# Nanobody design against a bacterial YdhG-like protein

The nanobody covered a patch of a bacterial YdhG-like domain-containing protein made up of strand faces and the loops beside them, where aromatic side chains lay among small polar residues and lysines. All structures and binding outcomes here came from prediction, and none was tested in an experiment.

Target sequence: MERFDTRVDAYISTFPPAVQLLLLQLRAIIHEEAPDVVETISWGMPTFKYKGTLVFFAGFKKHIGFYPLPSGIEAFAHELAGYHTSKGTIQFPLGAKLPEDLIRKLLRYRIAENEEKAKESRH

Starting nanobody: EVQLVESGGGLVQPGGSLRLSCAASGGTISDYDVGWFRQAPGKEREFVAAILRIIVSKAYADSVKGRFTISADNSKNTAYLQMNSLKPEDTAVYYCAKGDHDGISDWGQGTLVTVSS

Co-folded model of the target and the binder:
């Protein structure tokens, strides 16, 4: 199984070095928290699957986008107050460090949600 | 069954514009992610643009950013791709697609766009 998809490498390589650095750091955190995650490309964006879609991310000129889905945004609304967010999206600006602890909390929340939904589908 | 029918392709000169349409039937397009892919002869199908319901956002391939705009008209159950500043390398068959975060479920038949002097 492909834990690492070379199309994600190719995607990341298309950005300036500052964007690449943040995307590579985010990719590493995702694999640390979800060792069984599988990478793919959905709608032109790196997508991480664990019992369904877990998260995805994208690069932009002046930020990266992290997509923990709407449930993740809602669950951590207070801790996300300092970030530009929408229904399913968090923007992380270039020039600042990623909030690693917050990202790991979001990932753990999404992992637990997917695990629970997988149990419900079997019943 | 959901059917996707593309239209609006044709021959256009470099620097010109075209608008592609993707009319959906047998289902409601606003219930899905919808987007466009393209395939030039001898090449793999590549992503162009999408409206992503799951994140309430739009995505574009880097090669078309600033030139192409995806939109939808829910009252007409139709998605659009406005293509401006067209280049010869944009020549391809353009496919409409719909799906969700687990993958694409349906493809249109394609519409040919040729950019040539």
């Amino acid at each position: 199984m492909e834990r690492f998809d070379t199309r994600v490498d190719a995607y990341i390589s298309t950005f300036p070095p500052a964007v690449q650095l943040l995307l590579l750091q985010l990719r590493a955190i995702i694999h640390e928290e979800a060792p069984d995650v599988v990478e793919t490309i959905s709608w032109g964006m790196p997508t991480f699957k664990y019992k369904g879609t877990l998260v995805f991310f994208a690069g932009f000129k002046k930020h990266i986008g992290f997509y923990p889905l709407p449930s993740g945004i809602e669950a951590f609304a207070h801790e996300l107050a300092g970030y530009h967010t929408s229904k399913g999206t968090i923007q992380f600006p270039l020039g600042a460090k990623l909030p690693e602890d917050l990202i790991r909390k979001l990932l753990r929340y999404r992992i637990a949600e997917n695990e629970e939904k997988a149990k419900e589908s079997r019943h | 069954e959901v059917q996707l029918v593309e239209s609006g392709g044709g021959l256009v000169q470099p620097g010109g514009s075209l608008r592609l349409s993707c009319a959906a039937s047998g289902g409601t397009i606003s219930d899905y992610d919808v987007g466009w892919f393209r395939q030039a002869p001898g090449k793999e199908r590549e992503f162009v643009a999408a409206i992503l319901r799951i994140i309430v956002s739009k995505a574009y391939a880097d090669s078309v950013k600033g030139r192409f705009t995806i939109s939808a008209d829910n009252s007409k159950n139709t998605a659009y791709l406005q293509m401006n500043s067209l280049k010869p390398e944009d020549t391809a068959v353009y496919y409409c697609a719909k799906g969700d975060h687990d993958g694409i479920s349906d493809w249109g038949q394609g519409t040919l766009v040729t950019v040539s002097s």

Residues were numbered sequentially along each chain, without an antibody numbering scheme. A script chose the edits, and each step was built on and compared with the incumbent, the best design up to then. Every edit was to the binder.

At the start, binder D33, F37, F47, A50, L52 and I104 surrounded target W43. CDR2 reached target F56, Y67, L69 and the loop around K87, while CDR3 hydrogen-bonded to target K49 and T53.

## 1. D33→N and A50→Y

With D33→N in CDR1 and A50→Y in CDR2, predicted affinity decreased sharply, and the edits were dropped. Both original residues had packed against target W43, but the variant could not be placed reliably. A tyrosine may have taken up room that the tryptophan needed, although the effect of the asparagine could not be separated out.

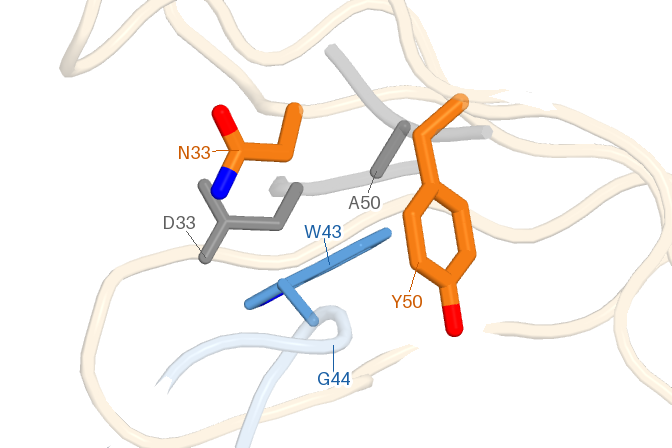
D33→N and A50→Y beside target W43 and G44, with old side chains in gray, new ones in orange and target residues in blue. Here and below, any dashes link polar atoms that lie close in one sampled model; the description keeps to bonds found in a majority of the models.

## 2. H101→E

H101→E in CDR3 made the modelled interaction weaker and was not kept. The histidine had both packed against target T53 and hydrogen-bonded to it through the binder's backbone. Glutamate preserved only the bond, suggesting that the flat ring supplied packing that a flexible, charged side chain did not.

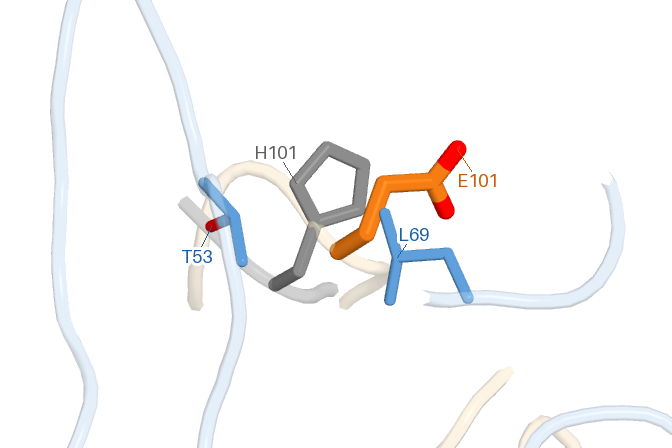
H101→E with target T53 and L69.

## 3. D33→A and H101→E

Pairing D33→A with H101→E decreased predicted affinity, so the starting design remained the incumbent. Alanine still touched target W43, as the aspartate had. Binder E101 again lacked the packing on target T53, and binder I55 lost target F56. Since H101→E had been unfavorable alone, this result said little about the alanine.

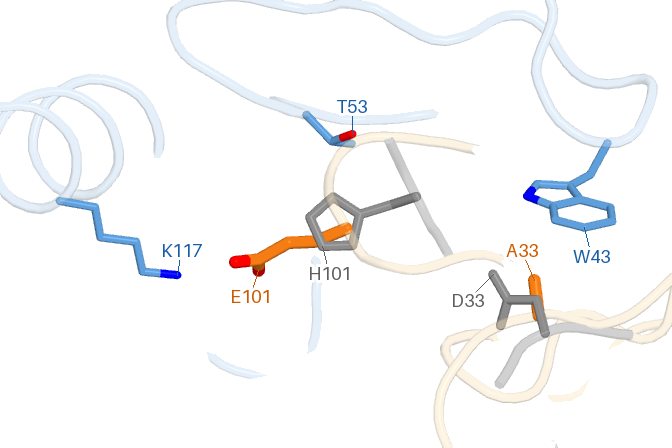
D33→A and H101→E with target W43, T53 and K117.

## 4. K98→W and G99→Y

The CDR3 edits K98→W and G99→Y weakened the modelled interaction greatly and were discarded. The original residues had only grazed target W43, and no dependable binding arrangement emerged with the replacements. Large neighboring rings may have crowded the tryptophan or reshaped the loop.

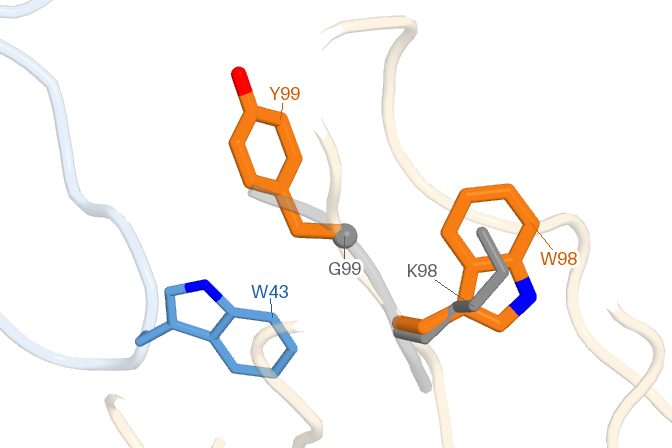
K98→W and G99→Y near target W43, with the variant laid onto the earlier design's pose.

## 5. G35→A, I55→W, D102→E and I104→L

Predicted affinity fell steeply when G35→A, I55→W, D102→E and I104→L were made together, and the set was rejected. Binder G35 had skirted target W43 and binder I104 had pressed against it. Binder I55 had rested on target F56, Y67 and G88, and binder D102 had bonded to target K49. The variant's position on the target was uncertain. Crowding by the new tryptophan was plausible, but no single edit could be blamed.

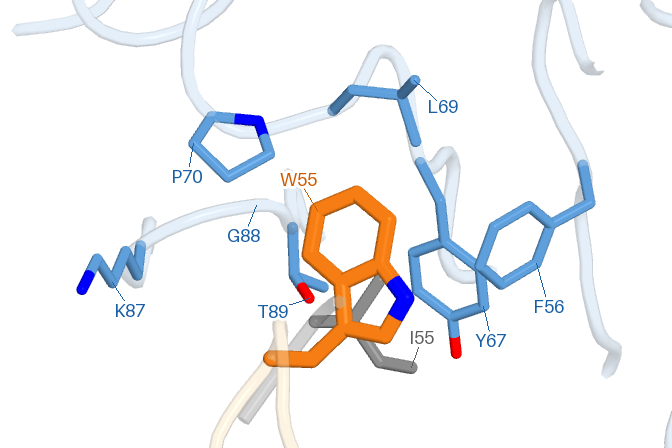
I55→W among target F56, Y67, L69 and G88, with the variant laid onto the earlier design's pose.

## 6. D33→S, A50→P, I54→H and G99→T

Combining D33→S, A50→P, I54→H and G99→T gave a much weaker modelled interaction, leaving the incumbent in place. Binder D33, A50 and, marginally, G99 had contacted target W43, while binder I54 had lain against target L69. There was no trustworthy complex to compare with. Proline can disrupt a strand and threonine restricts a backbone more than glycine does, so distortion of the binder was one possible cause.

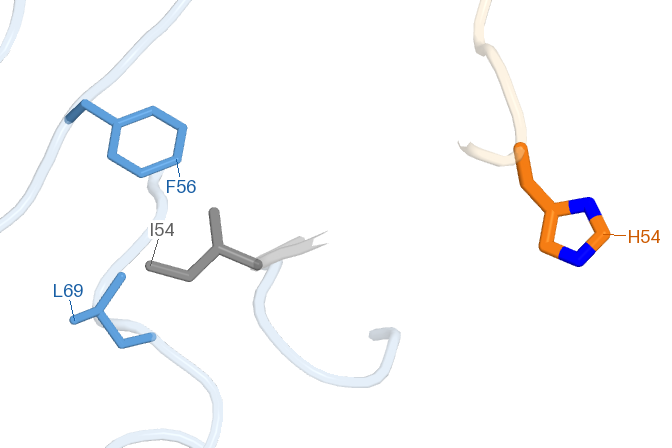
I54→H near target F56 and L69, with the variant laid onto the earlier design's pose.

## 7. V56→D

V56→D in CDR2 increased predicted affinity, and the variant became the incumbent. Aspartate packed against target K87, as valine had, and neighboring binder I55 gained contact with target T89. A negative charge probably suited the lysine's surroundings better than a hydrophobic group, though no salt bridge appeared.

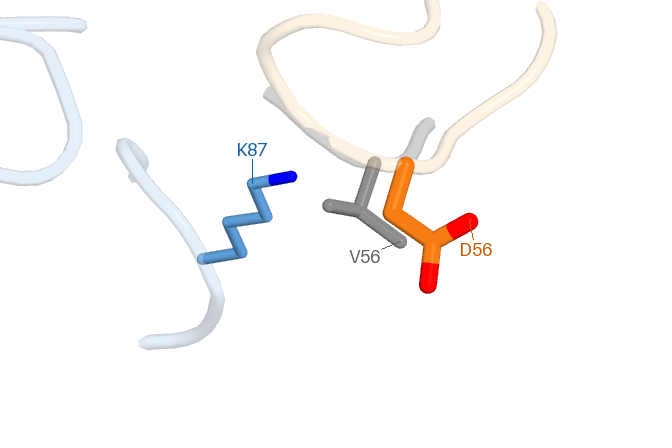
V56→D beside target K87.

## 8. D33→A, I54→F, D102→E and I104→P

The modelled interaction grew stronger with D33→A, I54→F, D102→E and I104→P, and all were carried forward. Binder A33 and P104 maintained the packing on target W43. Binder F54 exchanged the isoleucine's contact with target L69 for the aromatic rings of target W43 and F56, while binder I55 lost its contact with that phenylalanine.

Binder D102 had hydrogen-bonded to target K49 through its own backbone. The longer glutamate formed a salt bridge with that lysine, packed on target G52 and retained hydrogen bonds to target T53 and its backbone. Aromatic packing and better charge pairing were both plausible contributors, but this step isolated neither.

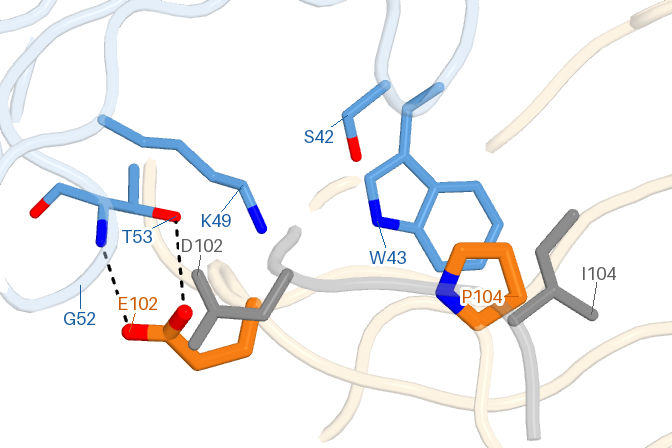
D102→E and I104→P with target W43, K49, G52 and T53.

## 9. V34→I and G99→P

V34→I with G99→P brought a large decrease in predicted affinity, and neither was retained. Position 34 stayed at the fringe of target W43. Where glycine had only brushed that tryptophan, proline packed on it and on target F56, and made a backbone hydrogen bond to target T53.

The binder also shifted. Its Y32 reached target P70, K87 and G88, but its F47, F54 and I55 lost target G44, F56 and G88, respectively. The rigid proline may have forced a poorer overall fit despite its new contacts.

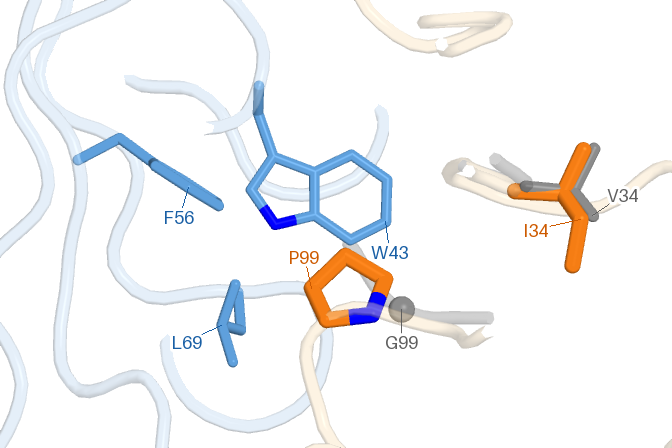
V34→I and G99→P with target W43, F56 and L69, and the old binder laid onto the new pose.

## 10. F54→V

After F54→V, the modelled interaction was weaker, so phenylalanine stayed. Its ring had packed against target W43 and F56, whereas valine touched only target P70. This lone edit showed that F54 mattered in the prediction, probably because a short branched side chain could not span the aromatic residues.

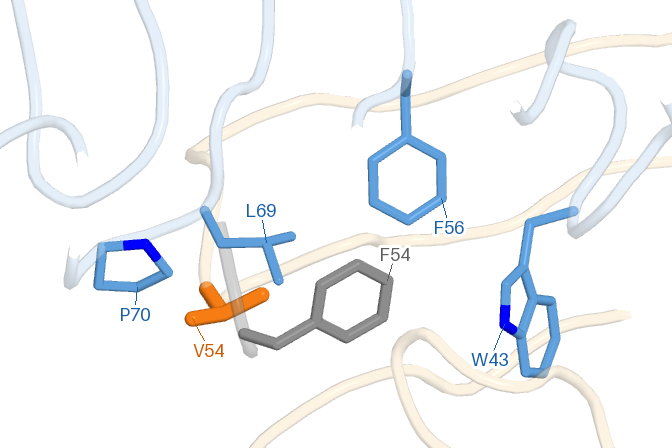
F54→V with target W43, F56, L69 and P70.

## 11. V34→K

V34→K in CDR1 left predicted affinity essentially unchanged and was not adopted. Both valine and lysine had only glancing contact with target W43. Tolerance of such a different side chain hinted that G99→P had caused the loss in step 9, although V34→I was never tried alone.

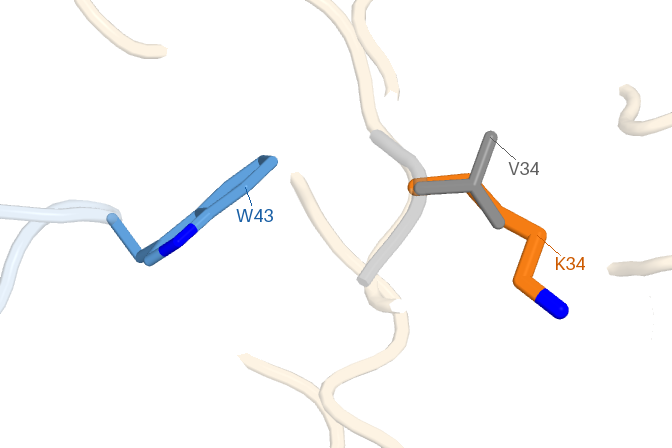
V34→K near target W43.

## 12. E102→T

Predicted affinity decreased with E102→T, and the incumbent kept its glutamate. The salt bridge to target K49, the packing on target G52 and the hydrogen bonds to target T53 all disappeared, leaving only faint contact with target S42 and T53. Threonine apparently lacked the reach and charge for this site.

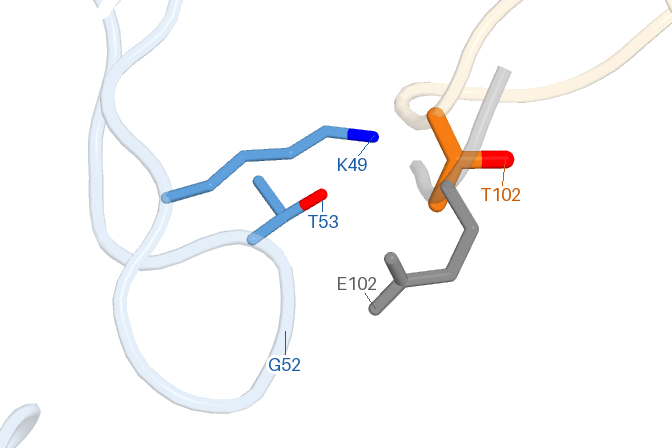
E102→T with target K49, G52 and T53.

## 13. L52→V and H101→S

L52→V and H101→S together weakened the modelled interaction and were set aside. Binder L52 had touched target W43 and M45, but the shorter valine reached only the methionine. Binder H101, which by now packed on target L69, gave way to a serine that touched target F56 and kept the backbone bond to target T53. Binder I55 traded packing on target T89 for a backbone hydrogen bond. Either smaller side chain could have loosened the fit.

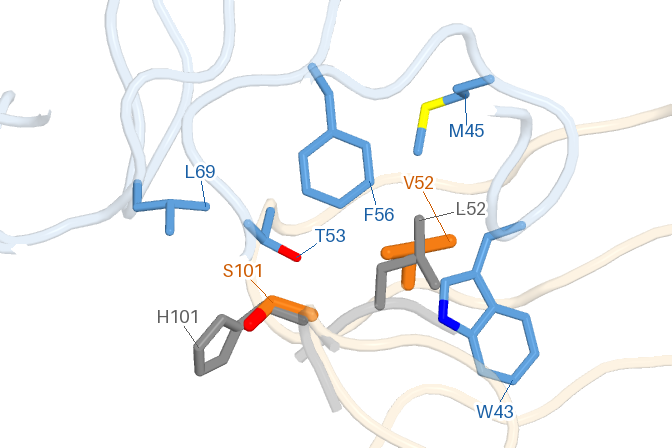
L52→V and H101→S with target W43, M45, T53, F56 and L69.

## 14. F54→I, I55→L, S57→G and G103→K

The set F54→I, I55→L, S57→G and G103→K lowered predicted affinity substantially and went no further. Binder I54 kept target F56 and gained a backbone bond to target T89, but lost target W43. Binder L55 kept target Y67 while moving from target G88 and T89 to M45 and F56. Position 57 lost its slight contact with target Y67, and position 103 remained peripheral.

In CDR3, binder E102 gained a backbone bond to target S42, while binder H101 lost its bond to target T53. Removing the ring at 54 probably contributed, as in step 10, but the other edits could also have disturbed both loops.

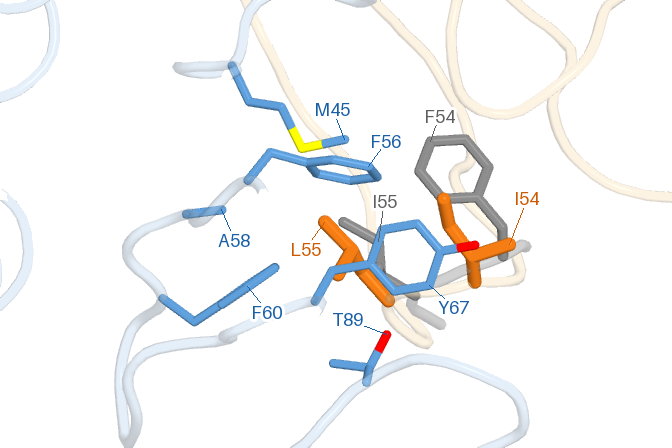
F54→I and I55→L with target M45, F56, Y67 and T89, and the old binder laid onto the new pose.

## 15. S57→L and K58→I

S57→L and K58→I in CDR2 made the modelled interaction stronger, and both entered the incumbent. Leucine packed against target Y67, which serine had scarcely reached, whereas neither residue at 58 contacted the target consistently. Binder F54 and I55 also gained target L69, and binder E102 added a backbone bond to target K49. Hydrophobic cover for the tyrosine ring was the likeliest explanation, though an indirect effect of K58→I remained possible.

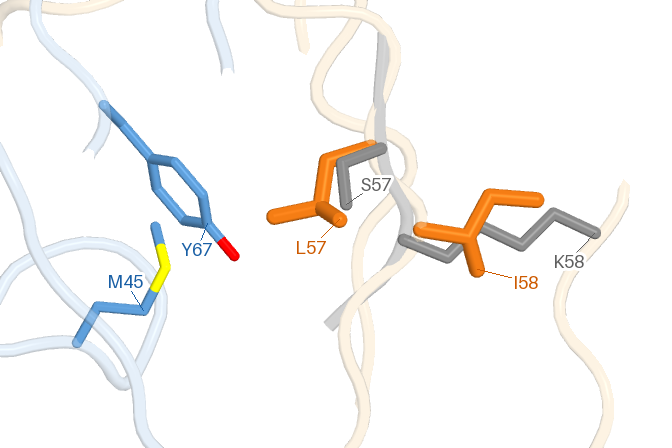
S57→L and K58→I with target M45 and Y67.

## 16. F54→Y and G103→N

With F54→Y and G103→N, the modelled interaction became far weaker, and both were rejected. Phenylalanine had nestled against target W43, F56 and L69, but tyrosine only skimmed target P70 and K87. Position 103 still made little contact.

Binder R53 and H101 lost backbone bonds to target K87 and T53, respectively, and binder I55 left target T89. Some contacts were gained, including binder L57 with target M45. The tyrosine hydroxyl may have fitted poorly in the hydrophobic cluster, or replacing glycine may have strained CDR3.

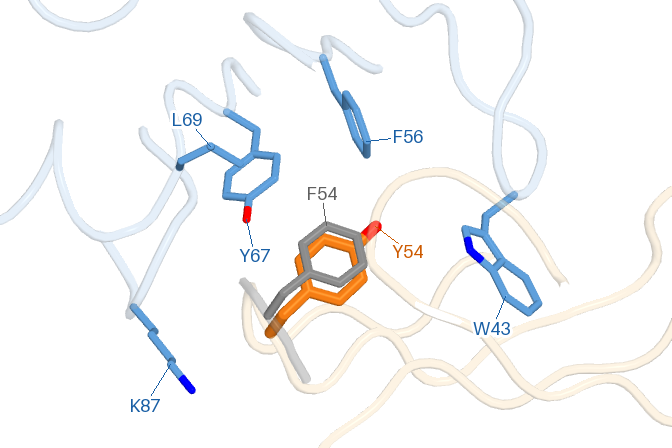
F54→Y with target W43, F56, Y67, L69 and K87.

## The final design and what the target favored

The best design came from step 15 and carried D33→A, I54→F, V56→D, S57→L, K58→I, D102→E and I104→P. Its interface was modelled with confidence, and its predicted affinity was far higher than at the start.

Final nanobody: EVQLVESGGGLVQPGGSLRLSCAASGGTISDYAVGWFRQAPGKEREFVAAILRFIDLIAYADSVKGRFTISADNSKNTAYLQMNSLKPEDTAVYYCAKGDHEGPSDWGQGTLVTVSS

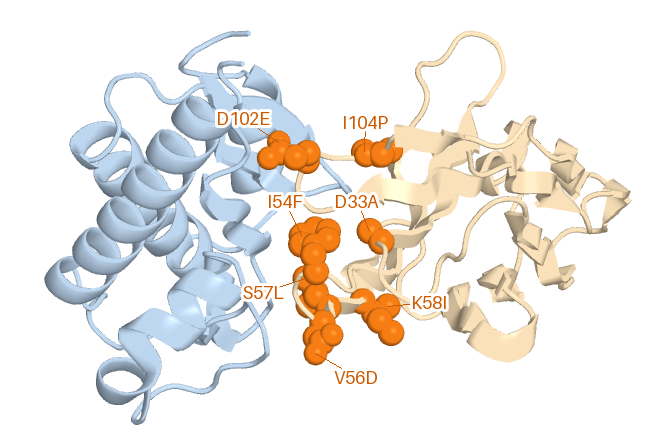
The final complex, with the target in pale blue, the binder in pale orange and side chains that differed from the start as orange spheres.

The predictions favored a largely hydrophobic pocket around target W43, formed by binder A33, F37, F47, A50, L52 and P104. They favored phenylalanine at binder 54, against target W43, F56 and L69, and aliphatic side chains at binder 55 and 57, over target Y67. Acidic residues suited the target's lysines, with binder D56 beside target K87 and binder E102 paired with target K49 and bonded to target T53. Histidine at binder 101 combined packing with a backbone bond to that threonine.

The predictions disfavored valine at binder 54, glutamate at 101 and threonine at 102, each tested alone. Every variant that replaced binder A50, G99 or G103 also had much lower predicted affinity. Those edits always came with others, so the case for keeping these positions small was suggestive rather than settled.